Designing a minibinder against MraZ

The surface our binder covers on MraZ, a transcriptional regulator from Slackia piriformis, is mostly helical. Methionines and leucines form a hydrophobic patch, with positively charged side chains around it.

Here is the target: MSGLFGEYRHKIDAKGRLSLPAALRKGLTEDTQLVVVPNVKTGFLSVYTVEAFEAWQDALFEKKGGYNPGDRMHVMLRTKLNASAMPAKIDAVGRITLVAKQREMASLEKDAVLVGNTDHFEIWDAVRWDEFQSSIDLDELLFS

And here is the starting binder, 72 residues long: SEYTFDDLSPRQRREFRENFDLFVGELREVGLLPPGAEPDNLSPEDREEVQQDMIDFLIDLDPDESAAAASQ

Modelled complex:
């Protein structure tokens, strides 16, 4: 749930299964409902619990004065966000199955990097992650 | 799922035109379009997708109003 950190390299098998490192599956069981949300423009998948995803949406709409079902823009935006989310679960040995559509949307090959992001984690193609990391100027982001 | 702009009623076409720019901004703010995306600098692919999303939404929100409902 909370306290997800670190970078972990794993392989996606022929059936689209990806082992989650213990640090990223803390508190999760086979009964925990997860959602996988693609970020198609940057090219990664975010994995939330349902509760974390709903909290993220609530925070988003809180900045807009709260979700208003009478505001057609709020309805369109929430509908688009929910339609992009796909349900998922882990199996008995701690693997998540990524369907072909999800792998295509994030340009995932065989090698993946899982990255903790506090209350969720991200799944990146390993080559694309390394390119993304090499393009970041931390001095400019932190000290500008 | 393959509605087009011509399937919108005249009122829905006005709503589309009046709200397209705002919708682009909302999608950018939530990370569904890149940082710096504006209505006039979208890639052809992004523009087509956002247009199709709005068409589909307008029909779904007012299903009896559209020309598509009359042709079914």
């Amino acid at each position: 749930m909370s306290g997800l950190f670190g970078e972990y390299r794993h392989k996606i098998d022929a059936k689209g299964r990806l082992s989650l490192p213990a640090a990223l599956r803390k508190g999760l069981t086979e009964d925990t409902q997860l959602v996988v949300v693609p970020n198609v423009k940057t090219g990664f998948l975010s994995v939330y619990t349902v509760e974390a995803f709903e909290a993220w949406q609530d925070a988003l709409f809180e900045k807009k004065g709260g979700y208003n079902p009478g505001d057609r823009m709020h309805v369109m935006l929430r509908t688009k966000l929910n339609a992009s989310a796909m349900p998922a679960k882990i199996d008995a040995v701690g693997r998540i199955t990524l369907v072909a559509k999800q792998r295509e949307m994030a340009s995932l090959e065989k090698d993946a990097v899982l990255v903790g992001n506090t209350d969720h984690f991200e799944i990146w193609d390993a080559v694309r992650w390394d390119e993304f990391q090499s393009s970041i100027d931390l001095d400019e982001l932190l000290f500008s | 799922s393959e509605y087009t702009f011509d399937d919108l009623s005249p009122r829905q076409r006005r709503e589309f035109r009046e709200n397209f720019d705002l919708f682009v901004g909302e999608l950018r703010e939530v990370g569904l379009l890149p940082p710096g995306a504006e209505p006039d600098n979208l890639s052809p692919e992004d523009r087509e997708e956002v247009q199709q999303d709005m068409i589909d939404f307008l029909i779904d929100l007012d299903p009896d109003e559209s020309a598509a409902a009359a042709s079914q």

The patch includes the target's L60, M73, M76, L77 and L81, which the binder meets with F23 and V30 from its first helix and F57 from its second. Acidic binder residues pair with the target's K41, K64, R72 and K80. Each mutant carries swaps in the best binder so far, which we call the parent sequence. All structures and binding effects here are computed, and only experiments could confirm them.

We begin with E to D at position 26 and L to Y at position 61, one in each helix. Predicted stability is essentially unchanged. The shorter aspartate keeps the salt bridge to the target's K64 but no longer reaches M73, while tyrosine rests against the target's R72 as leucine does. Neither swap is kept.

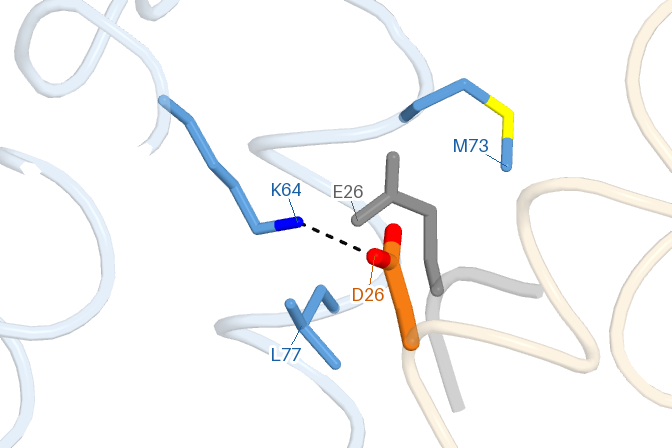
E to D at position 26, with the old side chain gray, the new one orange, and target K64, M73 and L77 blue. Throughout, dashed lines are the polar contacts of just the one model drawn; some don't hold up in repeat predictions, and the text doesn't count them.

Next comes F to V at position 57, which also makes little predicted difference. Valine loses touch with the target's K80 but still meets M76 and T79, suggesting that an aromatic ring is dispensable here. The parent sequence stays.

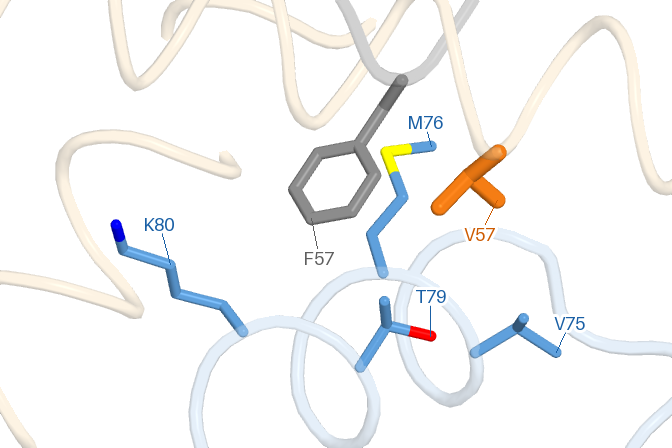
F to V at position 57, beside target V75, M76, T79 and K80.

Now try F to L at position 57. This is predicted to stabilize the complex. Leucine touches the same target residues as valine, but now the binder's L58 and L61 settle against target M76, and L61 also reaches target V75. Leucine may suit its neighbours better, and it enters the parent sequence.

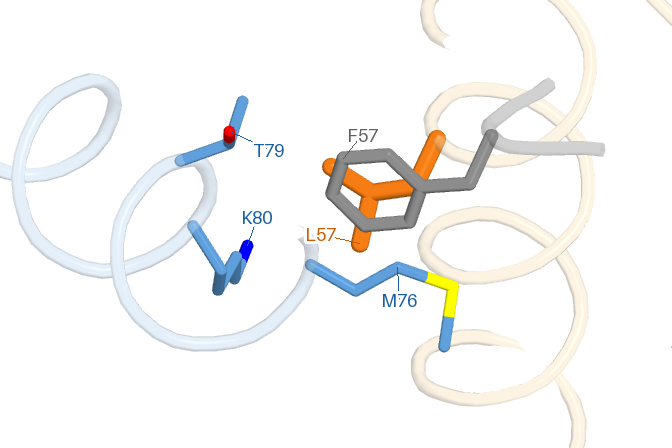
F to L at position 57, with target M76, T79 and K80.

In the first helix, L to F at position 27 with E to A at position 29 is predicted to destabilize the complex severely. In the parent sequence, L27 just grazes target K80, and E29 forms a salt bridge with target K64. Added bulk or lost charge could be responsible, but the mutant cannot be placed reliably, so its contacts offer no explanation.

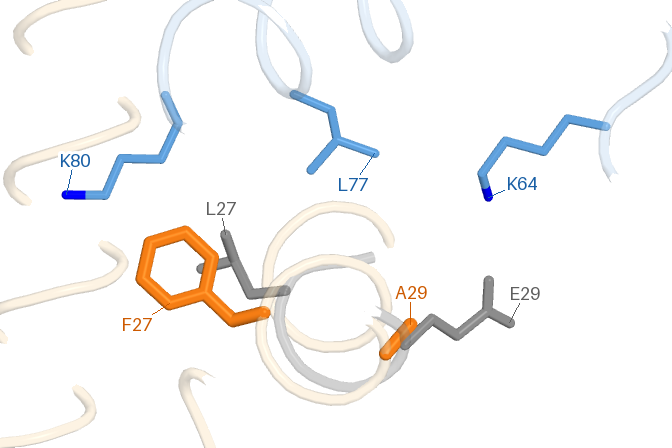
L to F at position 27 and E to A at position 29, overlaid on the earlier pose near target K64, L77 and K80.

What about E to Y at position 29? It is predicted to destabilize the complex. Tyrosine gives up the bridge to target K64 and finds no lasting partner. The binder also shifts, losing its salt bridges to target K41 and its contact with target W56, so the glutamate may help set its orientation.

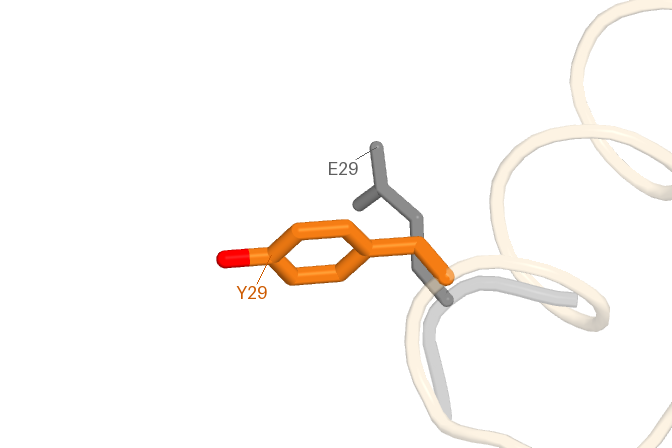
E to Y at position 29, with the old binder superimposed on the new pose.

Combine V to I at position 30 with D to E at position 53, and the prediction is a destabilized complex. Glutamate preserves the packing and salt bridge with target K80. Isoleucine holds on to the target's L60 and L81 but loses W56 and L77. A poorer fit there is plausible, although we cannot separate the swaps.

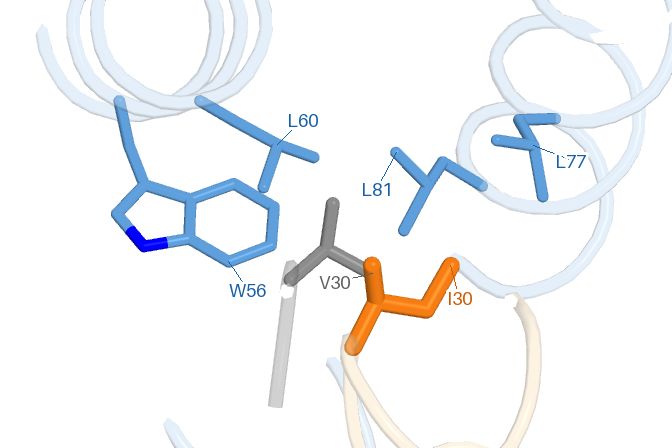
V to I at position 30, among target W56, L60, L77 and L81.

With V to M at position 30, predicted stability holds level. Methionine also loses the target's W56, but retains L77 along with L60 and L81. Perhaps its flexible chain adapts more easily than branched isoleucine. The parent sequence keeps valine.

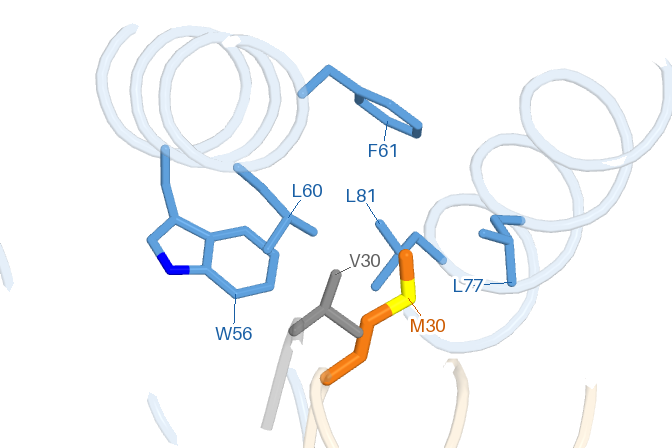
V to M at position 30, among target W56, L60, F61, L77 and L81.

The next mutant pairs E to P at position 2 with L to K at position 22, and is predicted to stabilize the complex. Position 2, in a loop, has no persistent target contact either way. In the first helix, lysine lies against target M73 as leucine does, which its long hydrocarbon stem allows. The contacts don't explain the gain, and both swaps go forward.

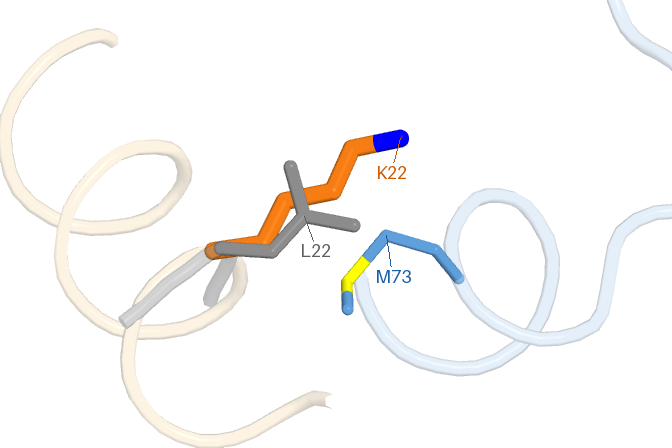
L to K at position 22, next to target M73.

Now take E to R at position 15 and L to M at position 32. Together they are predicted to destabilize the complex strongly. In the loop between the helices, methionine keeps target K80 and adds target L81. In the first helix, a salt bridge to target R72 gives way to positive charge facing positive charge. That repulsion is the likelier cause, though it isn't tested alone.

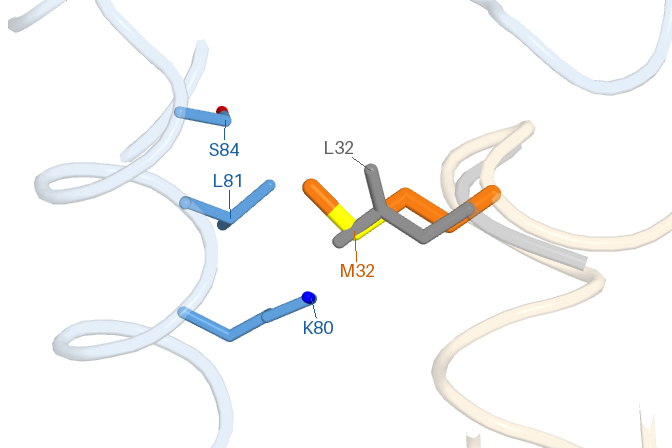
L to M at position 32, with target K80, L81 and S84.

For N to Y at position 19 plus L to E at position 57, the prediction is destabilization. Tyrosine extends the first helix's contact from the target's M73 to R72 and M76, and glutamate adds a hydrogen bond to target T79. But it also puts a charge against hydrophobic target M76, and the binder's E29 loses its salt bridge. Those costs may outweigh the new contacts.

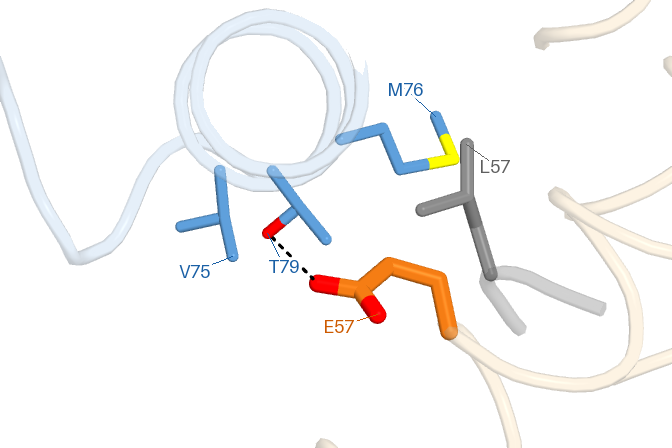
L to E at position 57, beside target V75, M76 and T79.

Suppose we make K to L at position 22 and L to F at position 57, restoring both starting residues. This is predicted to destabilize the complex greatly. Position 22 still touches target M73, and phenylalanine regains target K80, while the binder's L61 loses the target's V75 and M76. That lost packing may contribute, but hardly explains so large an effect.

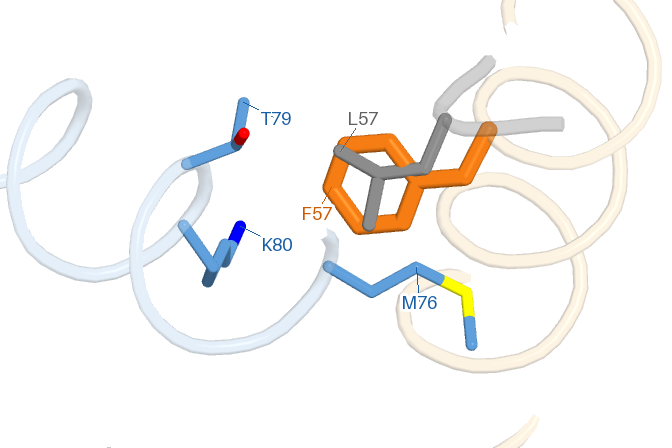
L to F at position 57, with target M76, T79 and K80.

Pairing E to V at position 29 with L to F at position 57 is likewise predicted to destabilize the complex sharply. Valine cannot form the bridge to target K64 and has no stable contact in its place. Phenylalanine keeps the target's M76 and T79. Suspicion falls on position 29, given the earlier tyrosine result.

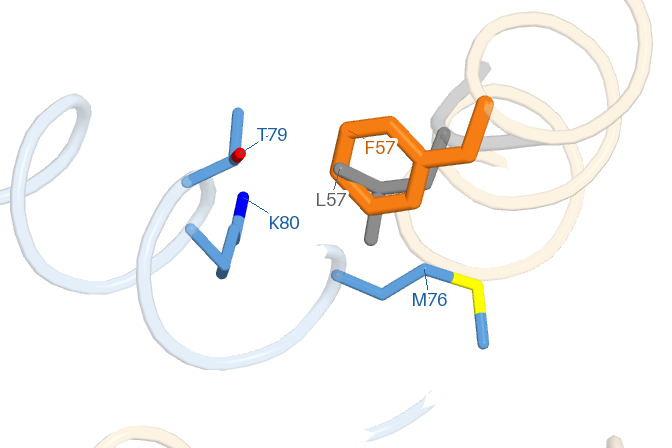
L to F at position 57 in this pairing, near target M76, T79 and K80.

A single swap, F to E at position 23, is predicted to destabilize the complex severely. The original ring lies on target M73, whereas the mutant has no dependable modelled position. Presumably a charged group is a poor substitute against this greasy surface.

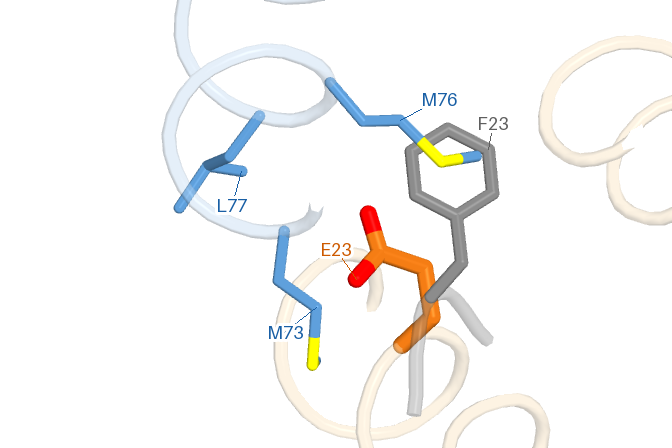
F to E at position 23, with target M73, M76 and L77.

We return to the first helix's E15, with E to L at position 15. A large destabilization is predicted. Leucine still touches target R72 but cannot form the salt bridge, and the bridge from binder E29 to target K64 disappears too. Together with the arginine mutant, this suggests that the negative charge is what matters here.

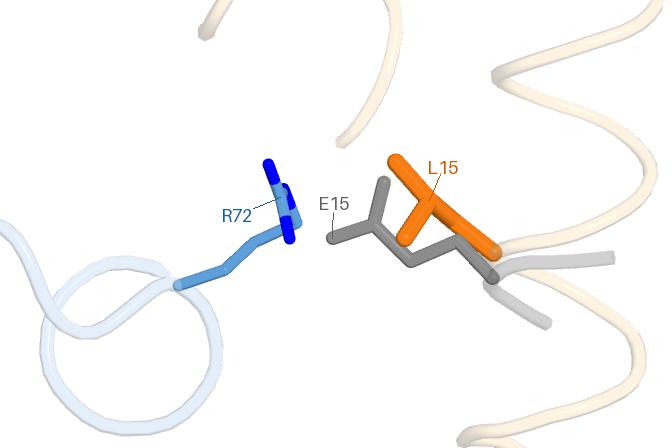
E to L at position 15, facing target R72.

On its own, L to F at position 57 leaves predicted stability about where it is, and leucine stays. Both side chains meet the target's M76 and T79, although with phenylalanine the binder's L61 loses target V75 and M76. Leucine's earlier advantage may therefore depend on the surrounding sequence. The large losses in the pairs containing this swap now point toward positions 22 and 29, alone or in combination with 57.

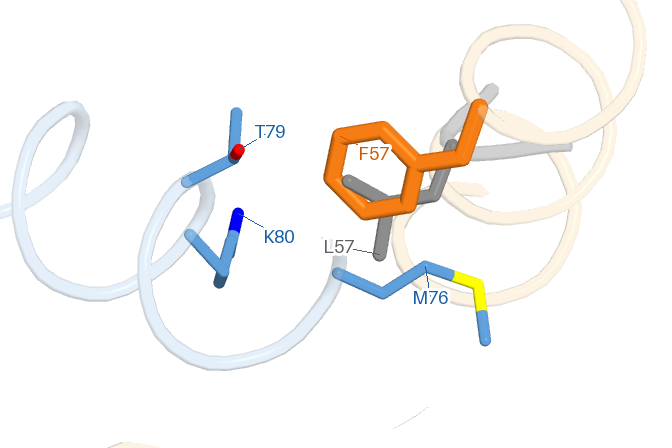
L to F at position 57 alone, beside target M76, T79 and K80.

In the connecting loop, P to E at position 35 is predicted to stabilize the complex. Proline has no regular partner, whereas glutamate lies against target K41 and forms a salt bridge with it. The binder's G31 also gains a backbone hydrogen bond to target V40, and its L27 meets target K80. Those last contacts also appear in mutants that bring no gain, so the charge pair is the likelier explanation. We keep this swap.

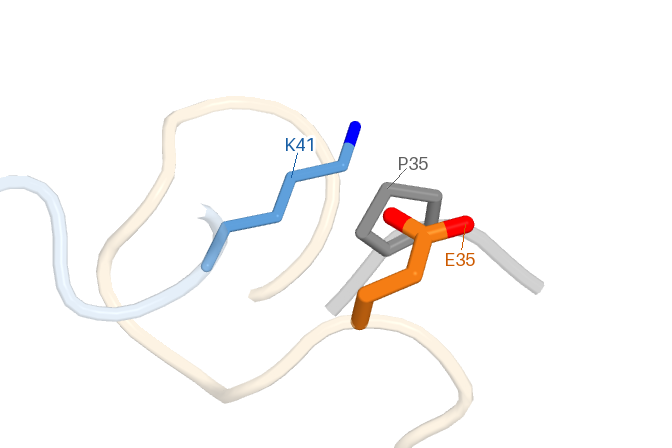
P to E at position 35, next to target K41.

That gives us the best design overall, predicted to form a far more stable complex than the start. It carries E to P at position 2, L to K at position 22, P to E at position 35 and F to L at position 57.

Here is its sequence: SPYTFDDLSPRQRREFRENFDKFVGELREVGLLPEGAEPDNLSPEDREEVQQDMIDLLIDLDPDESAAAASQ

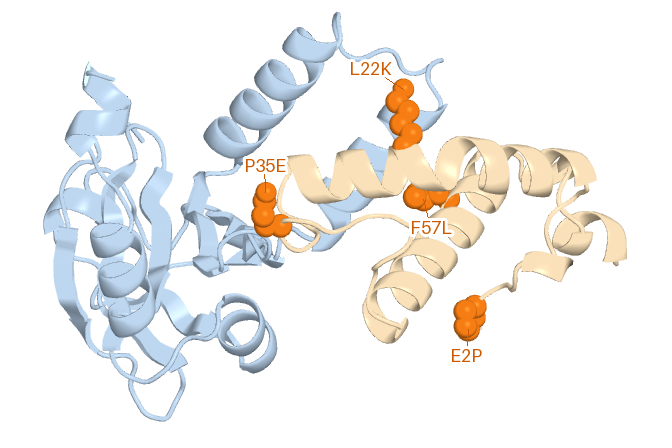
The whole final complex, with the target pale blue, the binder pale orange, and side chains that differ from the start as orange spheres.

So what does this target want? The predictions favor a hydrophobic centre: binder F23 on the target's M73 and M76, valine or methionine at position 30 on its L60, L77 and L81, and a nonpolar residue at position 57 on its M76 and T79, with leucine ahead in one setting. Lysine appears preferable to leucine at position 22, though that swap is never tested alone.

Around this centre they favor acids facing the target's positive charges: binder E15 with target R72, E35 with target K41, and either acid at position 26 with target K64, while D53 pairs with target K80. Binder E29 also seems worth keeping, even though its bridge is absent from the final model. What they discourage is removing the acid at position 15 or 29, or putting one into the hydrophobic centre at position 23 and, less certainly, 57.